# Mutating an antibody against a Rhizobium response regulator

The target is a response regulator transcription factor from Rhizobium.

Target sequence: MQDTTIHITPREKEVLQLQCEGKTAAEMSTILSLSAHTVRTYQARIKEKAGVYKDTALVAFAFRHGWVE

Starting antibody Fv, numbered sequentially along each chain: VH: QVQLQESGPGLVKPSETLSLTCSVSGASISNNSNIWIRQPAGKGLEWIGRFPQRLDTAYNPSLRSRVTMSVDTSKNQFSLKLTSVTAADTAVYYCARLTYIDETGRFEEYWGQGTLVTVSS VL: DIQMTQSPATLSASVGDRVSITCRASQSIGKRLAWYQQKPGKAPKLLIYKASTLESGVPSRFSGSGSGSEFTLTISSLQPDDFAIYYCQQRGINTSTFGQGTKVEIK

A model of the two together, with the target as the first chain:
């Protein structure tokens, strides 16, 4: 298998989408009705799954792979 | 330069499976978001699903139980299957793709010309 | 899921008119909104993405505005080539939804 599918939950995908739009953690917390801790947890899980270590690298990764439009 | 073309049977019997393939030329399929859209005659556009690179396929919830999308990188093709079809599935089917250009989220969007699939006895 | 409601369903106008089409989302979609033009027998053509960014090659008489849940496509001076059906589309990571379309026809 050349590509491994990265499984990201629907709520994690919503956090990623807002992050790629430039929303802050506080804005995401309000929009999604999540605690700031939960937002940061989701961001950390997505970075780990994607194999990137910085928020800016995650955003670039998401656009390169067509995860966000 | 980049071209997409839909192919598959134009006529499908009720209760059977509709199968379509989108052939892509001028670019690699593995670096994109691949999309299927349909349009019944005289009606609006309906998004069927999107298959991004290395992420689960996203499906229209109203079709999810009947839809499968797949990719064949060796043939540079992506495909759609829709099971248990009825006359309501008669439509022009389009494939499309988004190609990421740069870090600002700019993309190019390409569409096939569309192929009519009729569901009839 | 997110519903997209376009208005009006049909718009009758003359060449040279300024026309506007509205698209409303059932929940906030930020600026994740695209506009398409479609002519009979042809695939949709992207006009605008990210609510207000004009696609390459699209005439400047087309413009988009809005964010959140209300969006407008404006044609500043209608041309004969602009009589077509227009669709909005929300573009989410989990789903995408088209509006039901607005037909712009000759008055």
């Amino acid at each position: 298998m050349q590509d491994t599918t990265i499984h990201i939950t629907p709520r994690e995908k919503e956090v990623l989408q807002l992050q790629c739009e430039g929303k802050t953690a506080a804005e995401m917390s309000t929009i999604l009705s999540l605690s700031a801790h939960t937002v940061r947890t989701y961001q950390a899980r997505i970075k780990e799954k994607a194999g990137v270590y910085k928020d800016t690298a995650l955003v670039a990764f998401a656009f390169r792979h067509g995860w966000v439009e | 330069q980049v071209q997409l073309q839909e192919s598959g049977p134009g006529l499908v019997k009720p209760s059977e499976t509709l199968s379509l393939t989108c052939s892509v030329s001028g670019a690699s399929i593995s670096n994109n978001s691949n999309i299927w859209i349909r349009q019944p005659a005289g009606k609006g556009l309906e998004w069927i699903g999107r298959f991004p690179q290395r992420l689960d396929t996203a499906y229209n919830p109203s079709l999810r139980s009947r839809v499968t999308m797949s990719v064949d990188t060796s043939k540079n093709q992506f495909s759609l299957k829709l099971t248990s079809v009825t006359a309501a599935d008669t439509a022009v089917y389009y494939c499309a793709r988004l190609t990421y250009i740069d870090e600002t989220g700019r993309f190019e969007e390409y569409w096939g010309q569309g192929t009519l699939v009729t569901v009839s006895s | 899921d997110i519903q997209m409601t376009q208005s009006p369903a049909t718009l009758s106008a003359s060449v040279g008119d300024r026309v506007s089409i509205t698209c409303r989302a059932s929940q906030s979609i930020g600026k994740r909104l695209a506009w398409y033009q479609q002519k009979p027998g042809k695939a949709p053509k992207l006009l605008i993405y990210k609510a207000s960014t004009l696609e390459s090659g699209v005439p400047s008489r087309f413009s988009g505005s809005g964010s959140g849940s209300e969006f407008t496509l404006t044609i500043s001076s209608l041309q004969p080539d602009d009589f077509a059906i227009y669709y909005c589309q929300q573009r989410g990571i989990n789903t995408s939804t088209f509006g039901q379309g607005t037909k712009v026809e000759i008055k």

All structures and binding effects here are computed predictions, not experimental measurements.

## Heavy Asn32 to Gly

Heavy Asn32, in CDR-H1, only grazes target His65. If the binder carried Gly here, would binding get stronger?

Yes, it is predicted to strengthen, and this design becomes the parent for further mutations. Gly32 forms a backbone hydrogen bond with target Arg64, and heavy Pro52 settles against target Gly66. Glycine's flexibility may let this parent's loop sit closer.

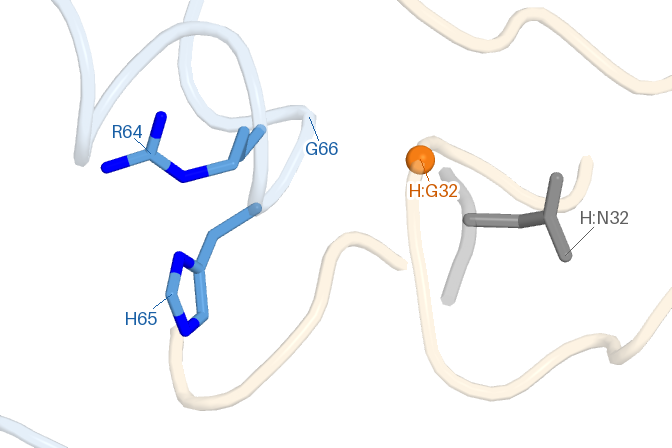
Heavy Asn32 to Gly, with the old residue gray, the new one orange, and target Arg64, His65 and Gly66 blue. Only one of the repeated predictions is pictured each time, with dashes for its possible hydrogen bonds; the text counts only contacts that most of the models share.

## Heavy Gln53 to Phe

Heavy Gln53, in CDR-H2, rests on target His65, and its backbone hydrogen-bonds to target His65 and Trp67. Does Phe improve binding?

No, it makes predicted binding worse. Phe keeps those interactions and adds target Asp3, while heavy Asp56 and Phe107 also gain contacts, so the contacts do not explain the decline.

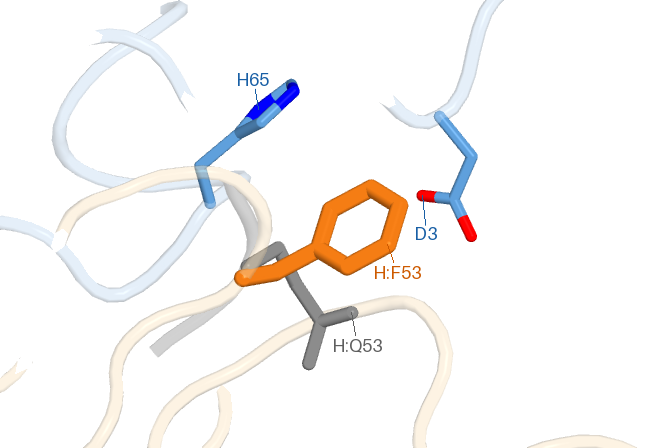
Heavy Gln53 to Phe, with target Asp3 and His65.

## Heavy Asp102 to Glu

Heavy Asp102, in CDR-H3, has no lasting contact with the target. What's the binding verdict on Glu?

Unfavorable: predicted binding is much weaker. The antibody cannot be placed reliably on the target, leaving the cost of this small extension unexplained.

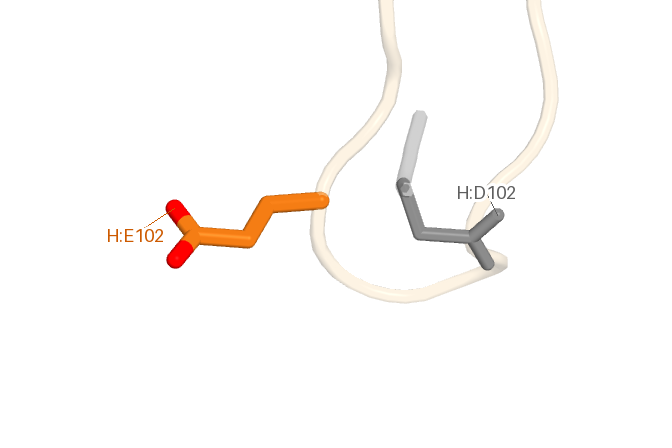
Heavy Asp102 to Glu, overlaid on the parent's pose, with no target residue near enough to draw.

## Heavy Asp102 to Glu and light Asn94 to Leu

Heavy Asp102 lacks a steady partner, and light Asn94, in CDR-L3, just brushes target Lys13. Is binding lost with Glu and Leu in their respective places?

No, a gain is predicted, and both mutations enter the parent. Glu102 forms a salt bridge with target Arg64, Leu94 lies against target Pro10, Lys13 and Glu14, and heavy Phe107 meets target Phe63 and Glu69. Since Glu alone fares badly, Leu makes the difference here, perhaps steadying the complex by covering the nonpolar parts of those helix side chains.

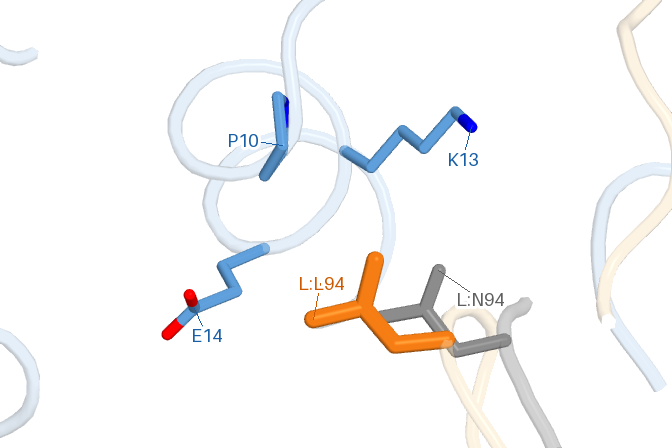
Light Asn94 to Leu, with target Pro10, Lys13 and Glu14.

## Heavy Arg54 to Lys and Tyr100 to Leu

Heavy Arg54, in CDR-H2, hydrogen-bonds to target Thr4 and Ile6 and touches His65. Heavy Tyr100, in CDR-H3, leans on target Phe63. With Lys54 and Leu100, would binding get stronger?

No, it is expected to weaken greatly, and no dependable pose emerges. Losing arginine's branched hydrogen-bonding tip or tyrosine's ring could be responsible.

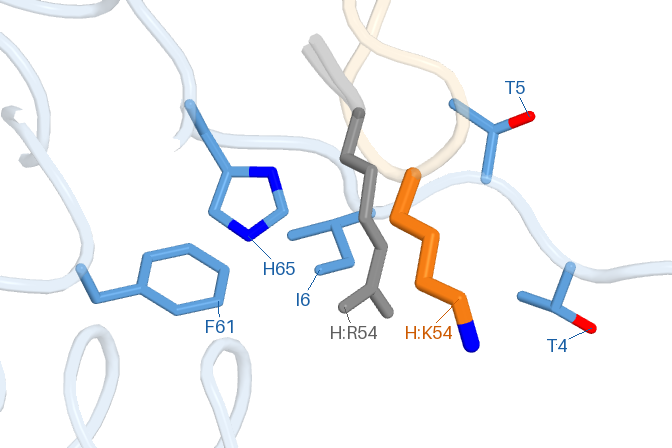
Heavy Arg54 to Lys, with target Thr4, Thr5, Ile6, Phe61 and His65.

## Heavy Ser33 to Arg

Heavy Ser33, in CDR-H1, lightly touches target Gly66 and Glu69. Does Arg improve binding?

No, modelled binding is far worse. Arg33 hydrogen-bonds to the backbone of target Gly66 and Trp67 and pairs with Glu69, while heavy Arg50 loses those very interactions. The new arginine seems to displace the existing one, crowding positive charge into one site.

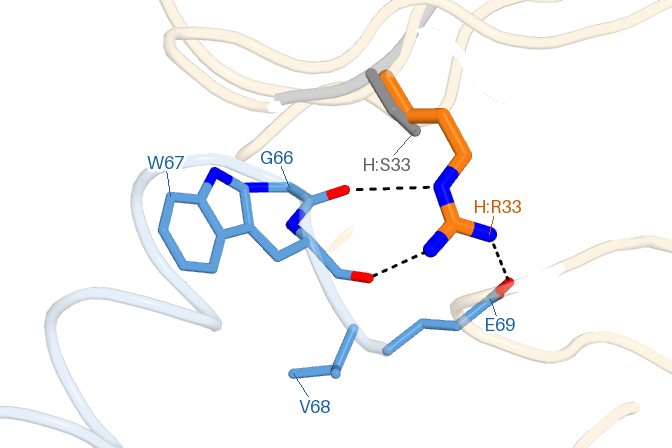
Heavy Ser33 to Arg, with target Gly66, Trp67, Val68 and Glu69.

## Heavy Asn31 to Phe, Arg50 to Ile and Phe107 to Gln

Heavy Asn31 (CDR-H1) has no stable contact, heavy Arg50 (CDR-H2) holds target Gly66, Trp67 and Glu69, and heavy Phe107 (CDR-H3) touches target Phe63 and Glu69. What's the verdict on Phe31, Ile50 and Gln107 together?

Unfavorable: computed binding is much weaker, and the pose is uncertain. Ile cannot supply arginine's hydrogen bonds or charge, a plausible cause, though no mutation is isolated.

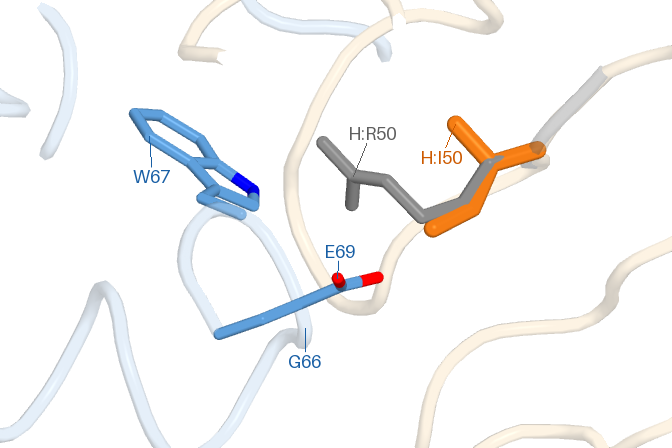
Heavy Arg50 to Ile, overlaid on the parent's pose, with target Gly66, Trp67 and Glu69.

## Heavy Gly32 to Asn, heavy Gln53 to Phe and light Glu55 to Gln

Heavy Gly32 now only skims target Arg64, His65 and Gly66, while heavy Gln53 engages target His65 and Trp67. Light Glu55, in CDR-L2, has no regular partner. Is binding lost with these three mutations?

No, it is predicted to improve, and all three pass into the parent. Asn32 makes only faint contact, Phe53 keeps the backbone bonds, and Gln55 stays unengaged. The contacts do not explain the gain. Both heavy residues fared worse than their alternatives earlier, so context seems to matter.

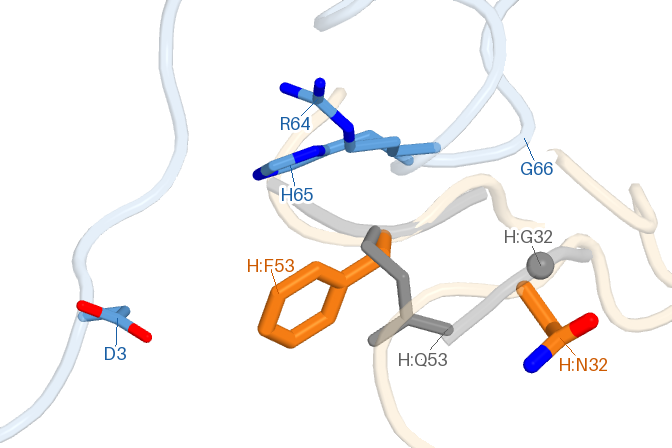
Heavy Gln53 to Phe and Gly32 to Asn, with target Asp3, Arg64, His65 and Gly66.

## Heavy Leu55 to Ile, Tyr100 to Met and Phe107 to Ile

Heavy Leu55, in CDR-H2, nestles among target Ile8, Lys13 and Trp67, while heavy Tyr100 and Phe107 both touch target Phe63. If the binder carried Ile55, Met100 and Ile107, would binding get stronger?

No, it would weaken sharply in the prediction, with no trustworthy pose. All three replacements are hydrophobic, suggesting that shape or aromatic character matters at one or more of these positions.

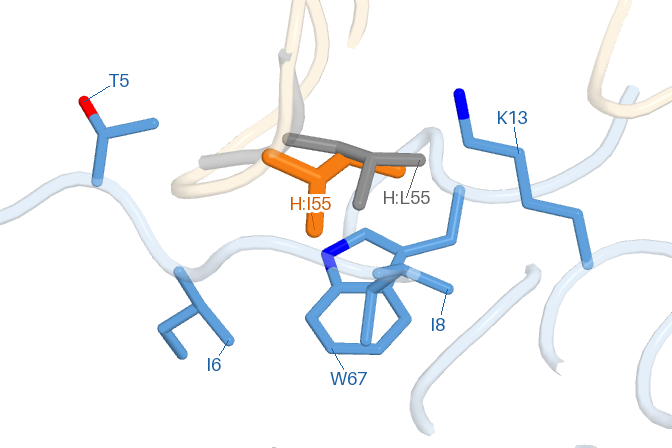
Heavy Leu55 to Ile, with target Thr5, Ile6, Ile8, Lys13 and Trp67.

## Heavy Ala58 to Asp

Heavy Ala58, in CDR-H2, makes no persistent target contact. Does Asp improve binding?

No, predicted binding worsens. Asp58 gains a salt bridge with target Lys13, but heavy Arg50 and Arg54 lose some packing, and light Ile93 loses its hydrogen bond to target Gln17. The new pair may pull the interface out of its better fit.

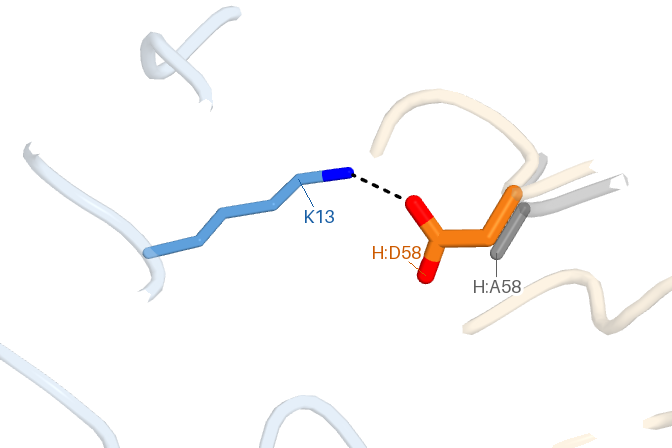
Heavy Ala58 to Asp, with target Lys13.

## Heavy Asn32 to Gly and Ala58 to Asp

Heavy Asn32 grazes target His65 and Gly66, and heavy Ala58 is unengaged. What's the verdict on Gly32 with Asp58?

Unfavorable: modelled binding is far weaker. Gly32 bonds to the backbone of target Arg64 and Asp58 pairs with target Lys13, but heavy Arg50 loses its hydrogen bonds to target Gly66 and Trp67. That loss may outweigh both additions.

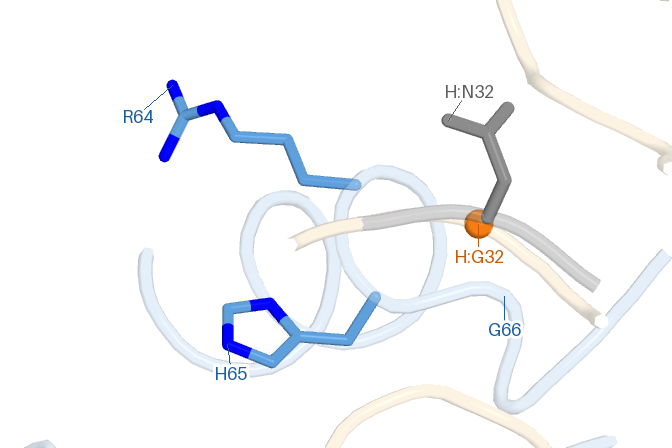
Heavy Asn32 to Gly, with target Arg64, His65 and Gly66.

## Heavy Arg54 to Lys

Heavy Arg54 lies against target Asp3, Ile6 and His65 and hydrogen-bonds to the backbone of target Thr4 and Ile6. Is binding lost with Lys alone?

Yes, predicted binding declines steeply. Only the backbone bond to target Ile6 survives. Positive charge appears insufficient without arginine's flat, hydrogen-bonding guanidinium group.

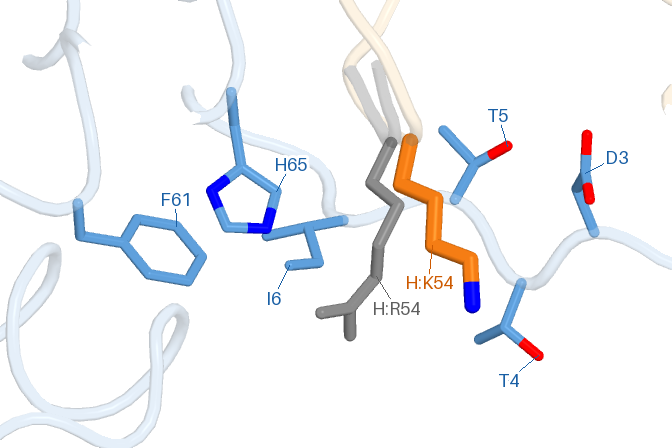
Heavy Arg54 to Lys, with target Asp3, Thr4, Thr5, Ile6, Phe61 and His65.

## Heavy Asn31 to Ser and Ala58 to Asp

Heavy Asn31 brushes target Arg64 and His65, while heavy Ala58 has no partner. With Ser31 and Asp58, would binding get stronger?

No, it is expected to weaken instead. Ser31 skims target Arg64, and Asp58 again pairs with target Lys13. As in every Asp58 design, heavy Arg50 loses part of its hold, here including the bond to target Trp67, which may explain the decline.

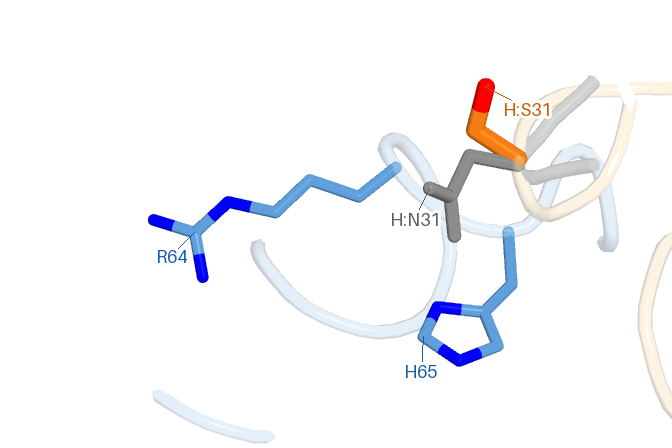
Heavy Asn31 to Ser, with target Arg64 and His65.

## Heavy Asn32 to Gly and Glu108 to Phe

Heavy Asn32 lightly touches target His65 and Gly66, and heavy Glu108, in CDR-H3, has no lasting contact. Do Gly32 and Phe108 improve binding?

No, the prediction is roughly neutral, and the parent stays. Neither residue engages firmly. Heavy Arg50 loses its salt bridge to target Glu69, perhaps offset by heavy Asp56 meeting target His7 and Ile8.

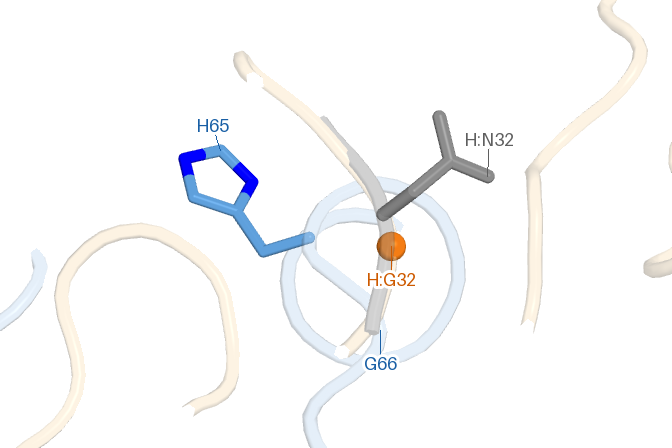
Heavy Asn32 to Gly, with target His65 and Gly66.

## Heavy Leu55 to Ile and Asp56 to Arg

In CDR-H2, heavy Leu55 touches target Ile8, Lys13 and Trp67, and heavy Asp56 forms a salt bridge with that lysine. What's the verdict on Ile55 with Arg56?

Unfavorable: computed binding is much weaker, with no reliable placement. Arg may repel the lysine, and Ile, which branches nearer the backbone, may fit poorly. Their effects cannot be separated.

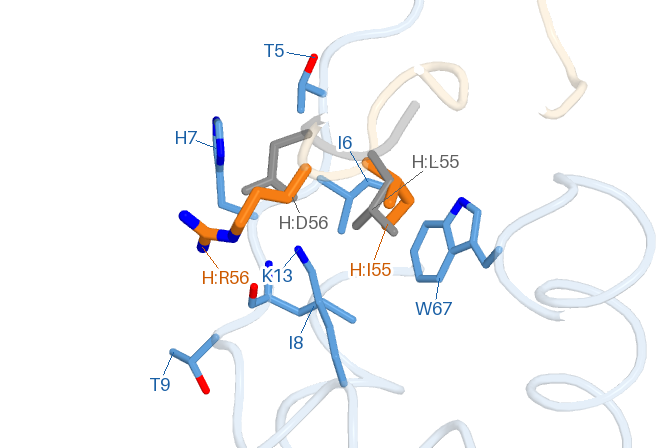
Heavy Leu55 to Ile and Asp56 to Arg, overlaid on the parent's pose, with target residues including His7, Ile8, Lys13 and Trp67.

## Heavy Thr99 to Asp

Heavy Thr99, in CDR-H3, does not consistently touch the target. Is binding lost with Asp?

No, predicted binding is preserved, and the parent is unchanged. Asp99 finds no partner either, probably explaining the tolerance.

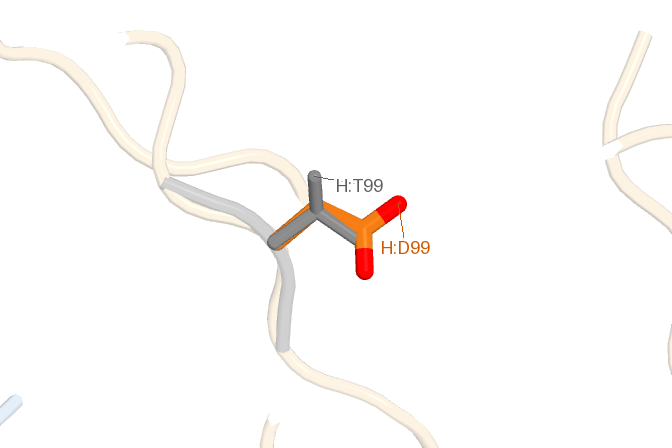
Heavy Thr99 to Asp, with no target residue near enough to draw.

## Heavy Glu102 to Asp

Heavy Glu102 rests against target Arg64 in a salt bridge. If the binder carried Asp again, would binding get stronger?

No, it is predicted to weaken greatly. Asp102 loses the contact, probably because it is one carbon too short. Glu thus matters in this parent, despite faring badly when first introduced alone.

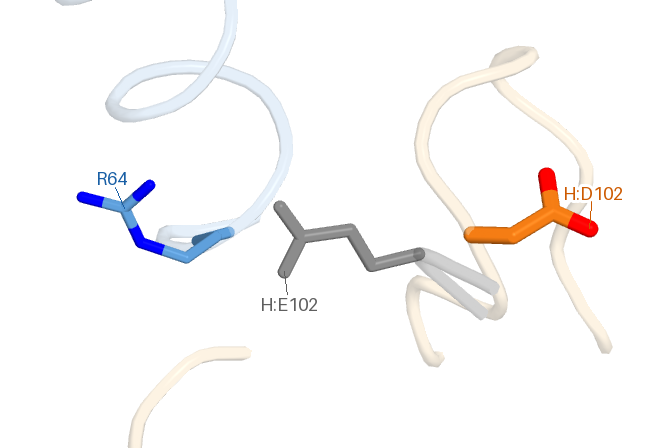
Heavy Glu102 to Asp, with target Arg64.

## Light Leu94 to Tyr

Light Leu94 covers target Pro10, Lys13 and Glu14. Does Tyr improve binding?

No, modelled binding is far worse. Tyr94 keeps the first two contacts but loses Glu14, and light Ile93 loses its backbone hydrogen bond to target Gln17. The bulkier ring may shift the loop along the helix.

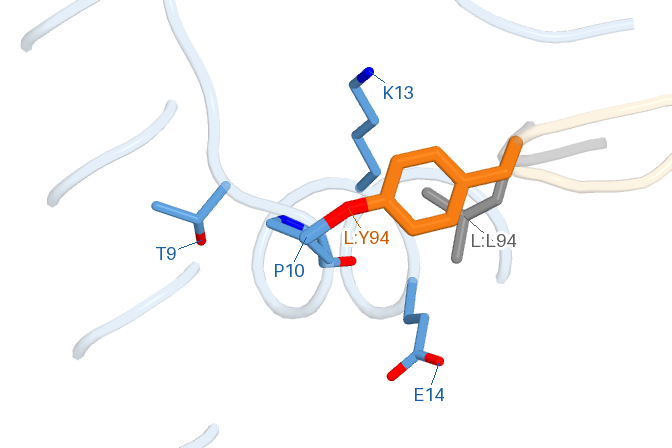
Light Leu94 to Tyr, with target Thr9, Pro10, Lys13 and Glu14.

## Heavy Gln53 to Phe and Asp102 to Glu, with light Glu55 to Gln and Asn94 to Leu

The best design carries these four mutations and is predicted to bind far better than the start, with a confidently modelled interface.

Final sequence: VH: QVQLQESGPGLVKPSETLSLTCSVSGASISNNSNIWIRQPAGKGLEWIGRFPFRLDTAYNPSLRSRVTMSVDTSKNQFSLKLTSVTAADTAVYYCARLTYIEETGRFEEYWGQGTLVTVSS VL: DIQMTQSPATLSASVGDRVSITCRASQSIGKRLAWYQQKPGKAPKLLIYKASTLQSGVPSRFSGSGSGSEFTLTISSLQPDDFAIYYCQQRGILTSTFGQGTKVEIK

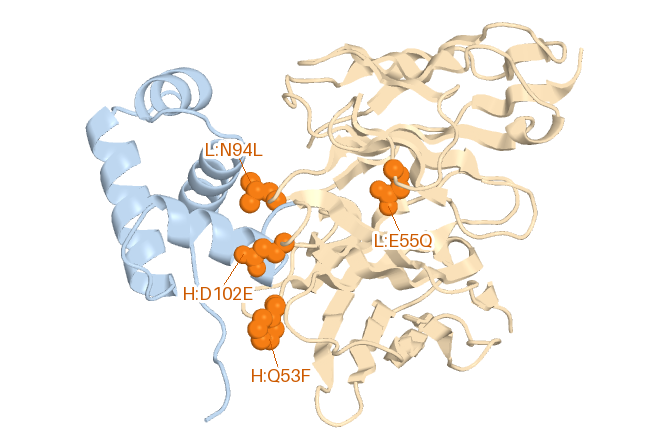
The final complex, with the target pale blue, the binder pale orange and side chains that differ from the start as orange spheres.

The predictions favor a binder anchored by CDR-H2: heavy Arg50 against target Gly66, Trp67 and Glu69, heavy Arg54 along target Asp3, Thr4 and Ile6, and heavy Leu55 beside target Ile8 and Trp67. Heavy position 53 supplies backbone bonds with either Gln or Phe. They also favor a medium-sized aliphatic Leu at light 94, together with Glu at heavy 102, long enough to reach target Arg64.

Aromatic heavy Tyr100 and Phe107 on target Phe63, and acidic heavy Asp56 by target Lys13, look worth keeping, although they and heavy Leu55 are changed only in combinations. Light Arg32 and Arg91 pair with target Glu21 and Glu69, and light Ile93 meets target Gln17, but none is varied.

The predictions argue against a competing arginine at heavy 33, Asp at heavy 58 and Tyr at light 94. Even swaps that keep the charge, Lys at heavy 54 or Asp at heavy 102, are costly in the final setting, suggesting that this target needs the right reach and shape as well.